The target is a Bet v I/major latex protein domain-containing protein from the plant order Lamiales, and the sequence used here may be just one domain of it. The binding site consists of a β-strand near its N-terminus and an adjacent helix.

Target sequence: MGKLVSQISIRWEGEVFQLFLSPNHFSNICPDIIHSVDLVASQWGSVDSIILWNYNIEIIEAVNYENKSIRYKVIEGDVMQVYNEFKICVDVSAINEEENLVTWTNEYDKKSEAMPEPTLILEAGLAMTKQIENHPIIFPN

Starting sequence of the 94-residue minibinder: MLKIERDKDELTIEFLEDGEEENKIKISAKEDEDTIKVAVSFKGLTIIWTFEKGPKILESIVEHLNIYLNLIDDEEDKEKVKKVFELFLEYLSQ

Structure prediction before any mutation:
Amino acid sequence: MGKLVSQISIRWEGEVFQLFLSPNHFSNICPDIIHSVDLVASQWGSVDSIILWNYNIEIIEAVNYENKSIRYKVIEGDVMQVYNEFKICVDVSAINEEENLVTWTNEYDKKSEAMPEPTLILEAGLAMTKQIENHPIIFPN
Amino acid sequence: MLKIERDKDELTIEFLEDGEEENKIKISAKEDEDTIKVAVSFKGLTIIWTFEKGPKILESIVEHLNIYLNLIDDEEDKEKVKKVFELFLEYLSQ
Repeated sequence: MGKLVSQISIRWEGEVFQLFLSPNHFSNICPDIIHSVDLVASQWGSVDSIILWNYNIEIIEAVNYENKSIRYKVIEGDVMQVYNEFKICVDVSAINEEENLVTWTNEYDKKSEAMPEPTLILEAGLAMTKQIENHPIIFPN
Repeated sequence: MLKIERDKDELTIEFLEDGEEENKIKISAKEDEDTIKVAVSFKGLTIIWTFEKGPKILESIVEHLNIYLNLIDDEEDKEKVKKVFELFLEYLSQ
């Protein structure tokens, strides 16, 4: 069982947590990293909603609105050929009115010691978070 | 200017070219009971990783420092940061 906590600070005047709660905008924010985000079942931001991120299917297991945290579980995709389990938590905390600290907690269980560490997934999370800084505050629906 | 500080639980390396305070490269490692926290800062990109201790922790640190390098767009900047990372890894492995 592997676990990594990574934290990145970003400056953005919008509601950063809202972007992760309704992540459909990431294909506009960082299309080179996130080619598509599709709602497969339920509603955006709901516990038990199912979301297709590029080629992986994830379910929202939990949302804590007070702590601004979301836990995702990967349920289908190429990732599941390497891992028995892969869970991703994202937390957003305000440093001040414009700065936010985004914390990614990645927990994974490799099928064997020979399987690679999830560096591409980890890099994508950090890269897409950094790209929020470059995006306009107002998104069309 | 290169500053290296090391004690029992912490290693910090700072690199600053003369007159370029905005381009300071800082990397640190702080050891706690069960974890090692590695922080990198350069030109407004600050990332902190918390690694669980284990036999492959150095390999994991190297992989994540490479993630940081991939987030740097300018090739000249990337090379400067990479050299600081190489020095950091030398000290960390002692």

The target's strand runs from Leu4 to Ser9, and its helix presents Thr119, Leu122, Glu123, Leu126, Ala127 and Lys130. The binder pairs its fifth strand with the target strand through backbone hydrogen bonds and lays its first helix against the target helix. All structures and effects on binding are computed predictions, presumably reasonable, rather than measurements.

Each variant is made from, and compared with, the best design so far, called the reference. All changes are in the binder.

## Variant 1: Ser60Glu

Ser60, in the binder's first helix, has no stable contact with the target. Ser60Glu likely leaves complex formation about as it was. The new carboxylate lies near target Glu117, but any repulsion between the like charges appears to cost little. The reference keeps serine.

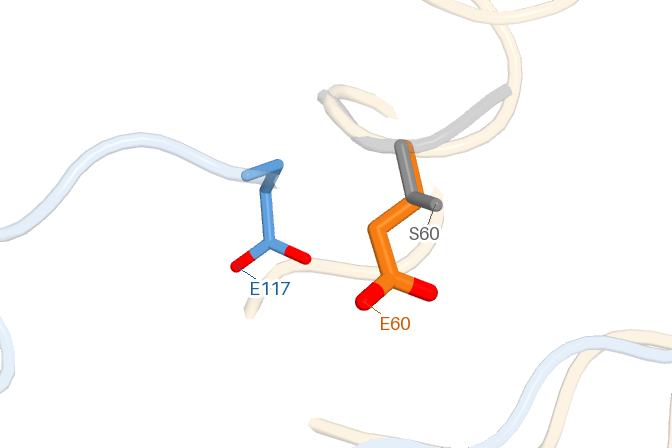
Ser60Glu near target Glu117, with the old side chain in gray, the new one in orange and target residues in blue. Here and below, any dashes link polar atoms that lie close in one sampled model; some don't hold up in repeat predictions, and the text doesn't count them.

## Variant 2: Ile48Val/Asn70Tyr

Ile48, in the pairing strand, forms a backbone hydrogen bond with target Gln7, while the helix residue Asn70 touches and hydrogen-bonds to target Glu123. The predicted effect of this pair is to reduce binding, and it is dropped. Val48 retains the backbone bond, whereas Tyr70 rests against Glu123 without bonding to it. That lost bond is a plausible cause, although the smaller side chain at 48 may also contribute.

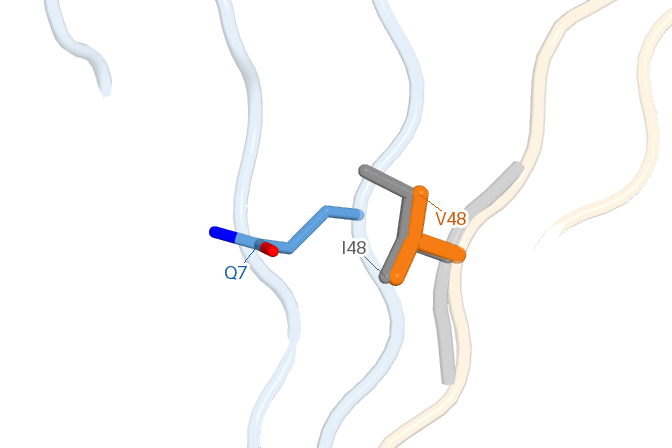
Ile48Val with target Gln7.

## Variant 3: Leu71Gln

Leu71, in the binder helix, sits against target Ala127. If the binder undergoes Leu71Gln, the complex is expected to form far less readily, so leucine stays. The variant has no reliably modelled position on the target. Alanine offers only a methyl group, and a polar amide placed against it probably gives up water without gaining a hydrogen-bond partner.

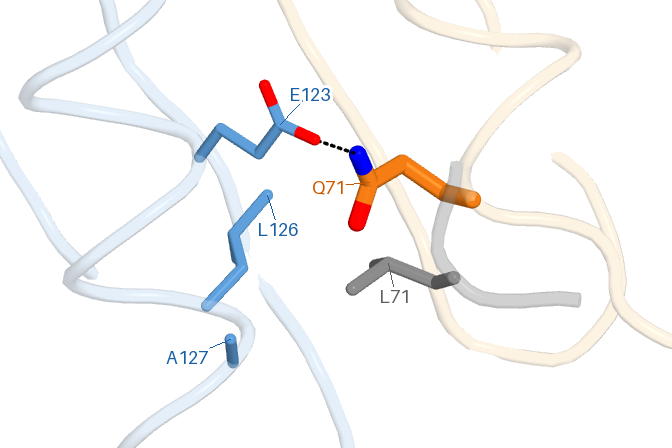
Leu71Gln with target Glu123, Leu126 and Ala127.

## Variant 4: Phe51Arg

Phe51, near the end of the pairing strand, contacts target Leu4. Bearing Phe51Arg, the binder is predicted to bind about as strongly as the reference, which is retained. Arg51 trades the Leu4 contact for a salt bridge with target Glu117. Elsewhere, binder Leu45 reaches target Ile8, and binder Ile67 takes over from His64 against target Leu122. These gains and losses may roughly cancel.

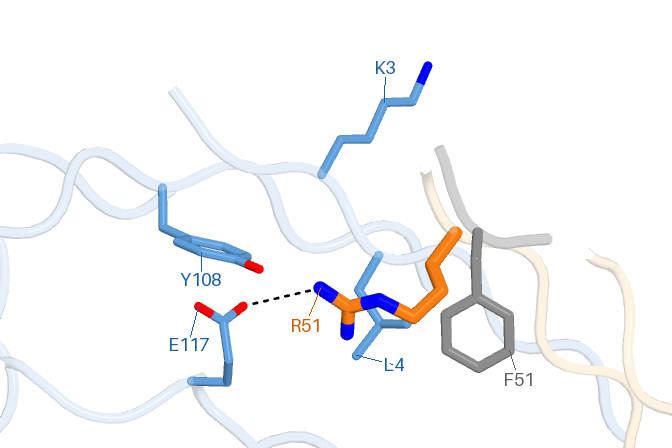
Phe51Arg with target Lys3, Leu4, Tyr108 and Glu117.

## Variant 5: Leu45Lys

Leu45, at the start of the pairing strand, lies against target Lys130. Leu45Lys likely disfavors complex formation severely, and it is discarded. No dependable arrangement of the two proteins emerges. A lysine has a long hydrocarbon stem that leucine can cover, so the change probably spoils a nonpolar contact while also bringing positive charges together.

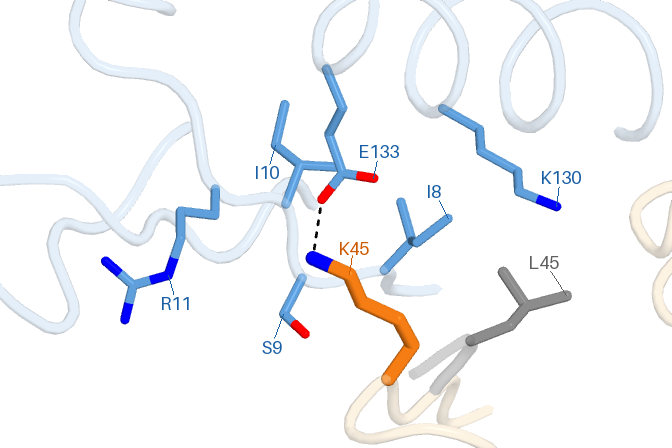
Leu45Lys with target Ile8, Arg11, Lys130 and Glu133.

## Variant 6: Glu52Tyr

Glu52, at the far end of the same strand, touches target Lys3. In the prediction, Glu52Tyr essentially leaves binding as it was. Tyr52 also touches Lys3, which suggests that this contact does not depend on a negative charge. The reference is unchanged.

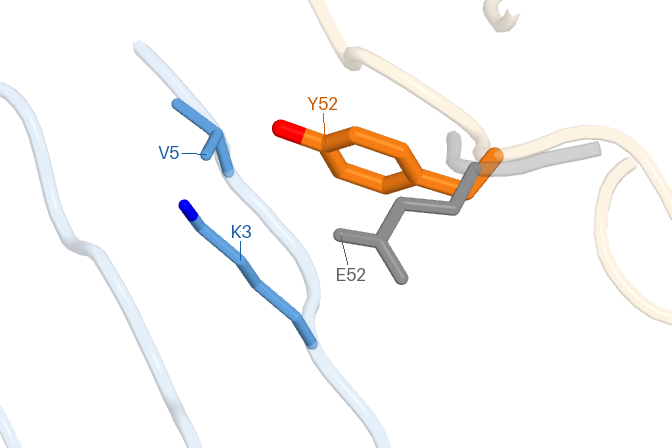
Glu52Tyr with target Lys3 and Val5.

## Variant 7: Thr12Ile/Thr46Ser

Thr12, in the binder's second strand, has no persistent target contact, and Thr46, in the pairing strand, only grazes target Gln7, Ile8 and Ser9. With both changes, the complex is expected to form more readily, and this variant becomes the reference. Ile12 still lacks a persistent contact, and Ser46 grazes the same residues as before. The contacts therefore do not explain the gain, and neither change can be credited alone.

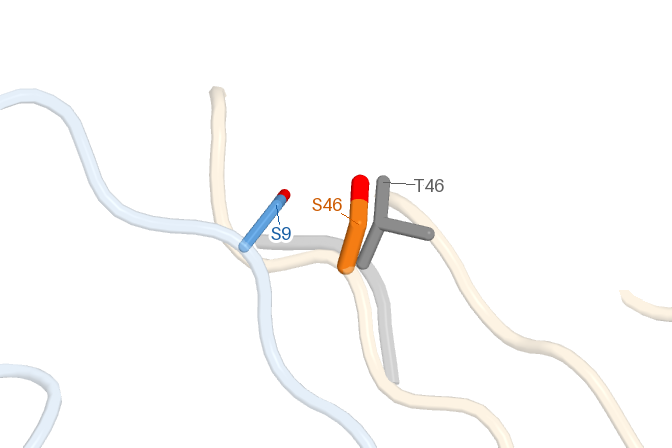
Thr46Ser with target Ser9.

## Variant 8: Ile48Thr/Thr50Val

The backbones of binder Ile48 and Thr50 hydrogen-bond to target Gln7 and Val5, respectively. Carrying these changes, the binder is predicted to bind less strongly, so neither is kept. Both backbone bonds survive, and all the side chains involved are β-branched, a shape that suits strands. Moving a hydroxyl from position 50 to 48 may matter, but the contacts reveal no cause.

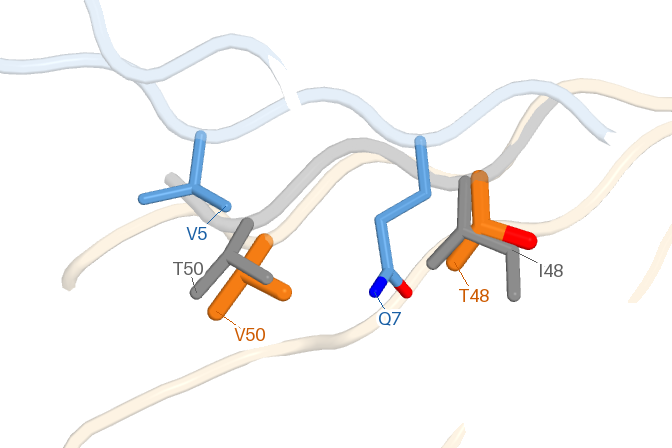
Ile48Thr/Thr50Val with target Val5 and Gln7.

## Variant 9: Trp49Phe

Trp49, in the middle of the pairing strand, rests on target Leu4 and Ser6. Trp49Phe likely favors complex formation, and it joins Thr12Ile/Thr46Ser in the new reference.

Phe49 keeps the contact with Ser6 but not with Leu4, and binder Thr50 now settles against target Val5. Binder Phe51, Glu63 and His64 lose their close contacts with target Leu4, Thr119 and Leu122, respectively. The smaller ring may let the paired strands fit together better, in which case fit matters more here than the extent of contact.

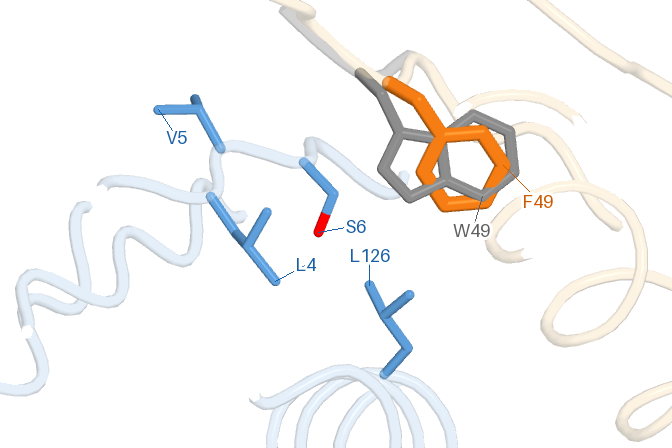
Trp49Phe with target Leu4, Val5, Ser6 and Leu126.

## Variant 10: Gly44Ala/Leu45Glu

Gly44, in the loop before the pairing strand, hydrogen-bonds through its backbone to target Lys130, the residue that binder Leu45 covers. What this pair does, by prediction, is reduce binding sharply, and it is set aside. The complex cannot be modelled with confidence.

Glutamate might seem a natural partner for lysine, yet variants with either charge at 45 fare badly, consistent with a need for a nonpolar side chain. Alanine could also strain a loop that relies on glycine's flexibility, so the loss cannot be assigned to Glu45 alone.

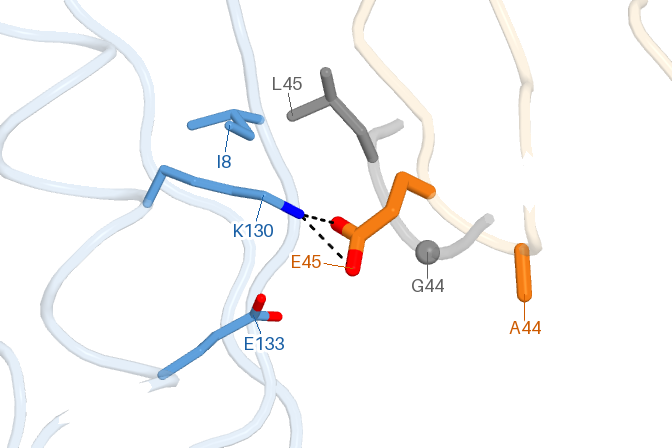
Gly44Ala/Leu45Glu with target Ile8, Lys130 and Glu133.

## Variant 11: Ile48His/His64Ile

Ile48 pairs with target Gln7, while His64, in the binder helix, now only brushes target Leu4, Thr119 and Leu122. If the binder takes both changes, the complex is expected to form much less readily, and the reference stands.

His48 bonds to the backbone of target Val5 instead, and Ile64 brushes only Leu4 and Thr119. Binder Glu63 gains a hydrogen bond to target Thr119, but binder Gly44 and Ser46 lose theirs to target Lys130 and Ser9, and Thr50 no longer rests on Val5. The strand appears to have slipped out of register, although either change could be responsible.

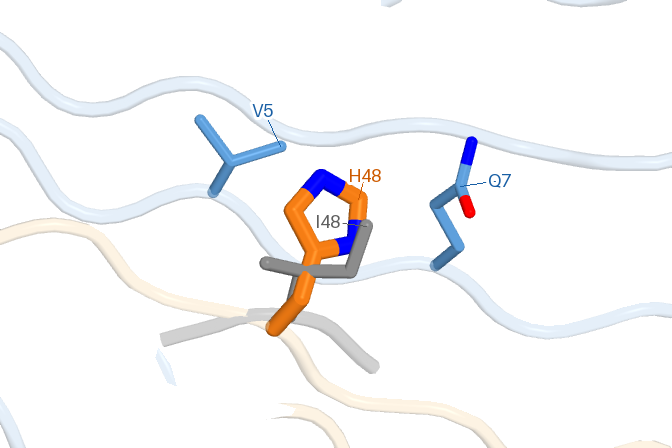
Ile48His with target Val5 and Gln7, the old binder laid onto the new pose.

## Variant 12: Ile48Ser/Thr50Trp

Ile48 and Thr50 supply the backbone bonds to target Gln7 and Val5, and Thr50 also leans on Val5. With these changes, the binder's predicted binding strength is nearly unchanged, and the reference remains. Both bonds persist, and Trp50 spreads across target Val5, Ser6 and Gln7. Its broader contact may offset the smaller residue at 48, or both changes may simply be tolerated.

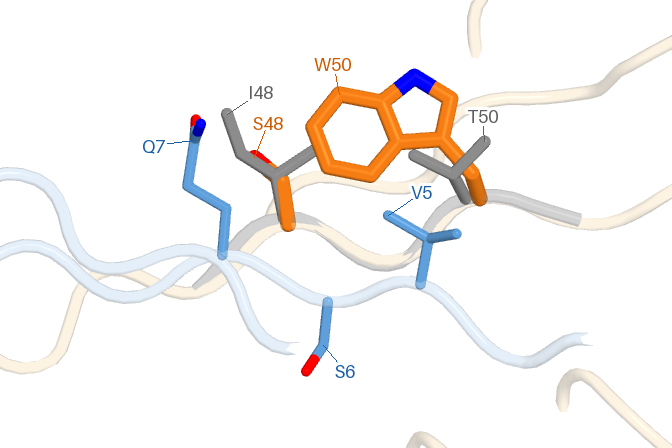
Ile48Ser/Thr50Trp with target Val5, Ser6 and Gln7.

## Variant 13: Asp32Gly

Asp32 lies in a binder loop and has no lasting contact with the target. Asp32Gly likely has little effect on complex formation and is not adopted. Glycine makes no lasting contact either, as expected for a position away from the interface.

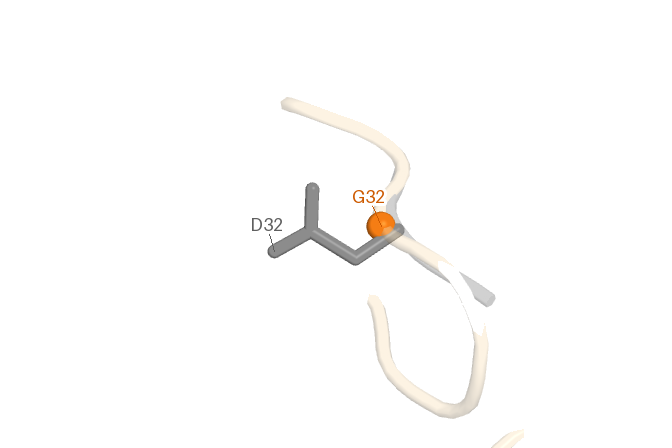
Asp32Gly, with no target residue close enough to be drawn.

## Variant 14: Phe49Met/Thr50Arg

Phe49 contacts target Ser6, and Thr50 both touches and hydrogen-bonds to target Val5. The computed effect of this pair is a large reduction in binding, so both original residues stay. The binder finds no well-defined placement. Flexible methionine may fill the space less well than a rigid ring, and charged arginine may suit Val5 poorly, but the two effects cannot be separated.

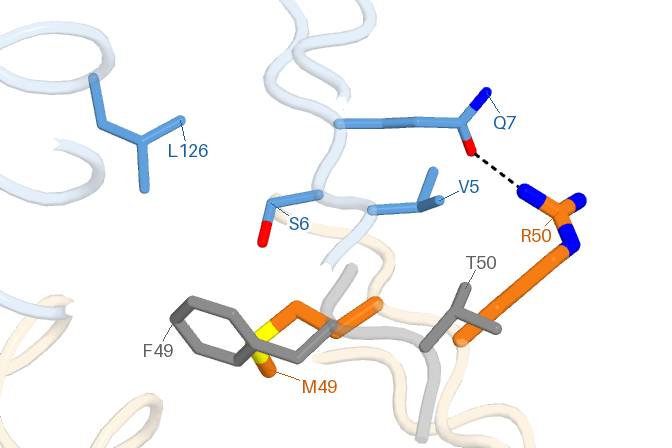
Phe49Met/Thr50Arg with target Val5, Ser6, Gln7 and Leu126.

## Variant 15: Phe49Val/Ile67Leu

Phe49 lies on target Ser6, and Ile67, in the binder helix, lies on target Thr119 and Glu123. With both replaced, the complex is expected to form far less readily, and the pair is discarded.

Val49 touches target Leu4 and Ser6, while Leu67 contacts target Leu120 and Glu123, leaving Thr119 to binder Glu63. The hydrogen bonds from binder Ser46 to target Ser9 and from binder Asn70 to target Glu123 disappear, as does the close contact of Thr50 with Val5. Although both new residues are hydrophobic, their shapes together seem to unsettle the strand and the helix.

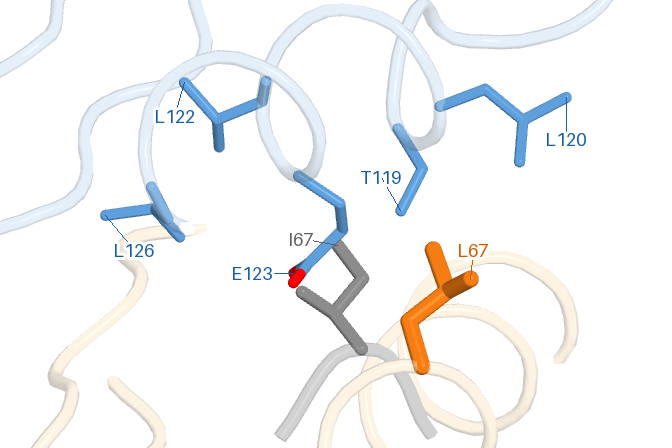
Ile67Leu with target Thr119, Leu120, Leu122, Glu123 and Leu126.

## Variant 16: Glu52Ala

In the current reference, Glu52 no longer holds a consistent contact with the target. Bearing Glu52Ala, the binder is predicted to bind about equally well, and glutamate is retained. Ala52 has no consistent contact either. Together with the tyrosine variant, this suggests that position 52 contributes little.

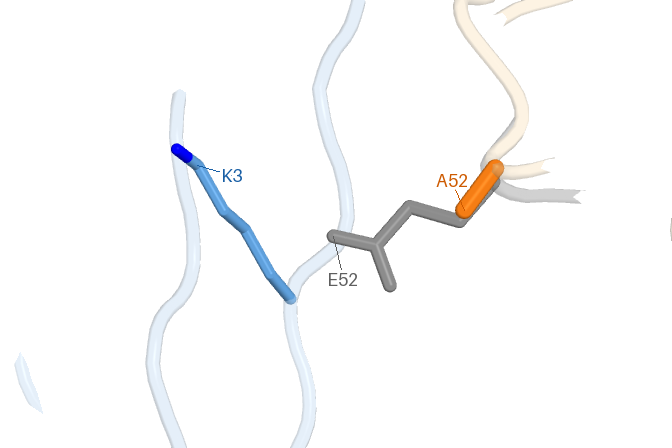
Glu52Ala near target Lys3.

## Variant 17: Ile48Val/Phe49Tyr

Ile48 is backbone-bonded to target Gln7, and Phe49 rests on target Ser6. Ile48Val/Phe49Tyr likely disfavors complex formation and is not carried forward. Both interactions remain, but binder Ile47 loses its contact with target Leu126. The added hydroxyl may disturb this nonpolar region. However, Ile48Val also appears in the second variant, which is likewise predicted to be weaker, so it may share the responsibility.

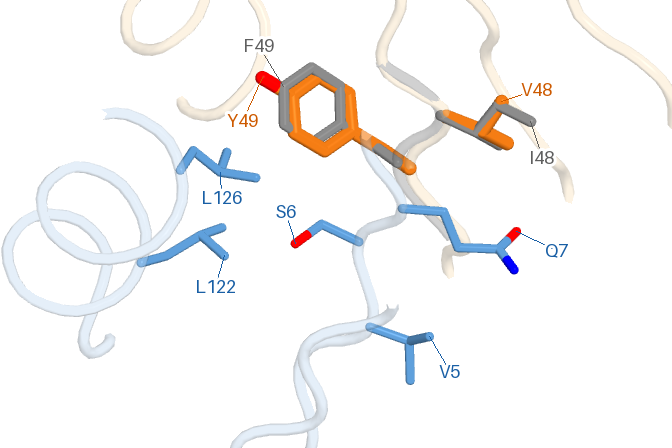
Ile48Val/Phe49Tyr with target Val5, Ser6, Gln7, Leu122 and Leu126.

## The resulting design

The best design overall is variant 9, which carries Thr12Ile/Thr46Ser/Trp49Phe. It is predicted to bind far better than the starting design, and its interface is modelled with confidence.

Final sequence: MLKIERDKDELIIEFLEDGEEENKIKISAKEDEDTIKVAVSFKGLSIIFTFEKGPKILESIVEHLNIYLNLIDDEEDKEKVKKVFELFLEYLSQ

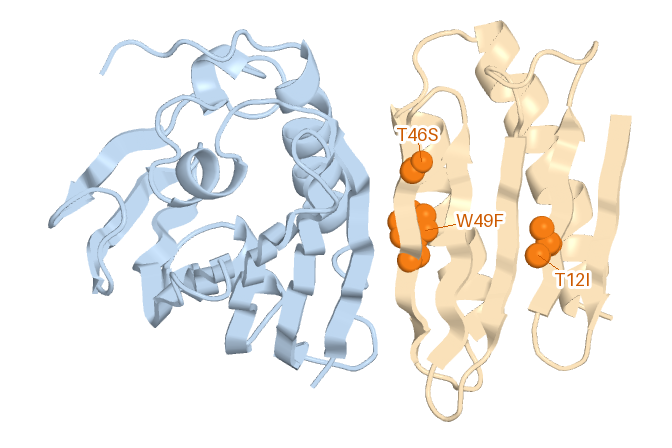
The final complex, with the target in pale blue, the binder in pale orange and side chains that differ from the start as orange spheres.

## What this target favors

The predictions favor a binder strand held in register, with the backbones of positions 46, 48 and 50 bonded to target Ser9, Gln7 and Val5. Ile48 with Thr50 serves well, although Ser48 with Trp50 does about equally. At 49, phenylalanine over target Ser6 is preferred to tryptophan. Methionine, valine and tyrosine there appear only in paired changes, all predicted to weaken binding. Ser46 and Ile12 are favored as a pair, for reasons that remain unclear.

Against the target helix, the predictions favor nonpolar side chains: binder Leu45 on Lys130, Ile47 between Leu126 and the strand's Ile8, Ile67 on Thr119 and Glu123, and Leu71 on Ala127. Hydrogen bonds from the binder's Gly44 backbone to Lys130 and from Asn70 to Glu123 complete the interface. Binder positions 32, 51, 52 and 60 tolerate the changes tried, without benefit. The clearest things to avoid are a charge at 45, a polar amide at 71, and combinations that shift the strand pairing.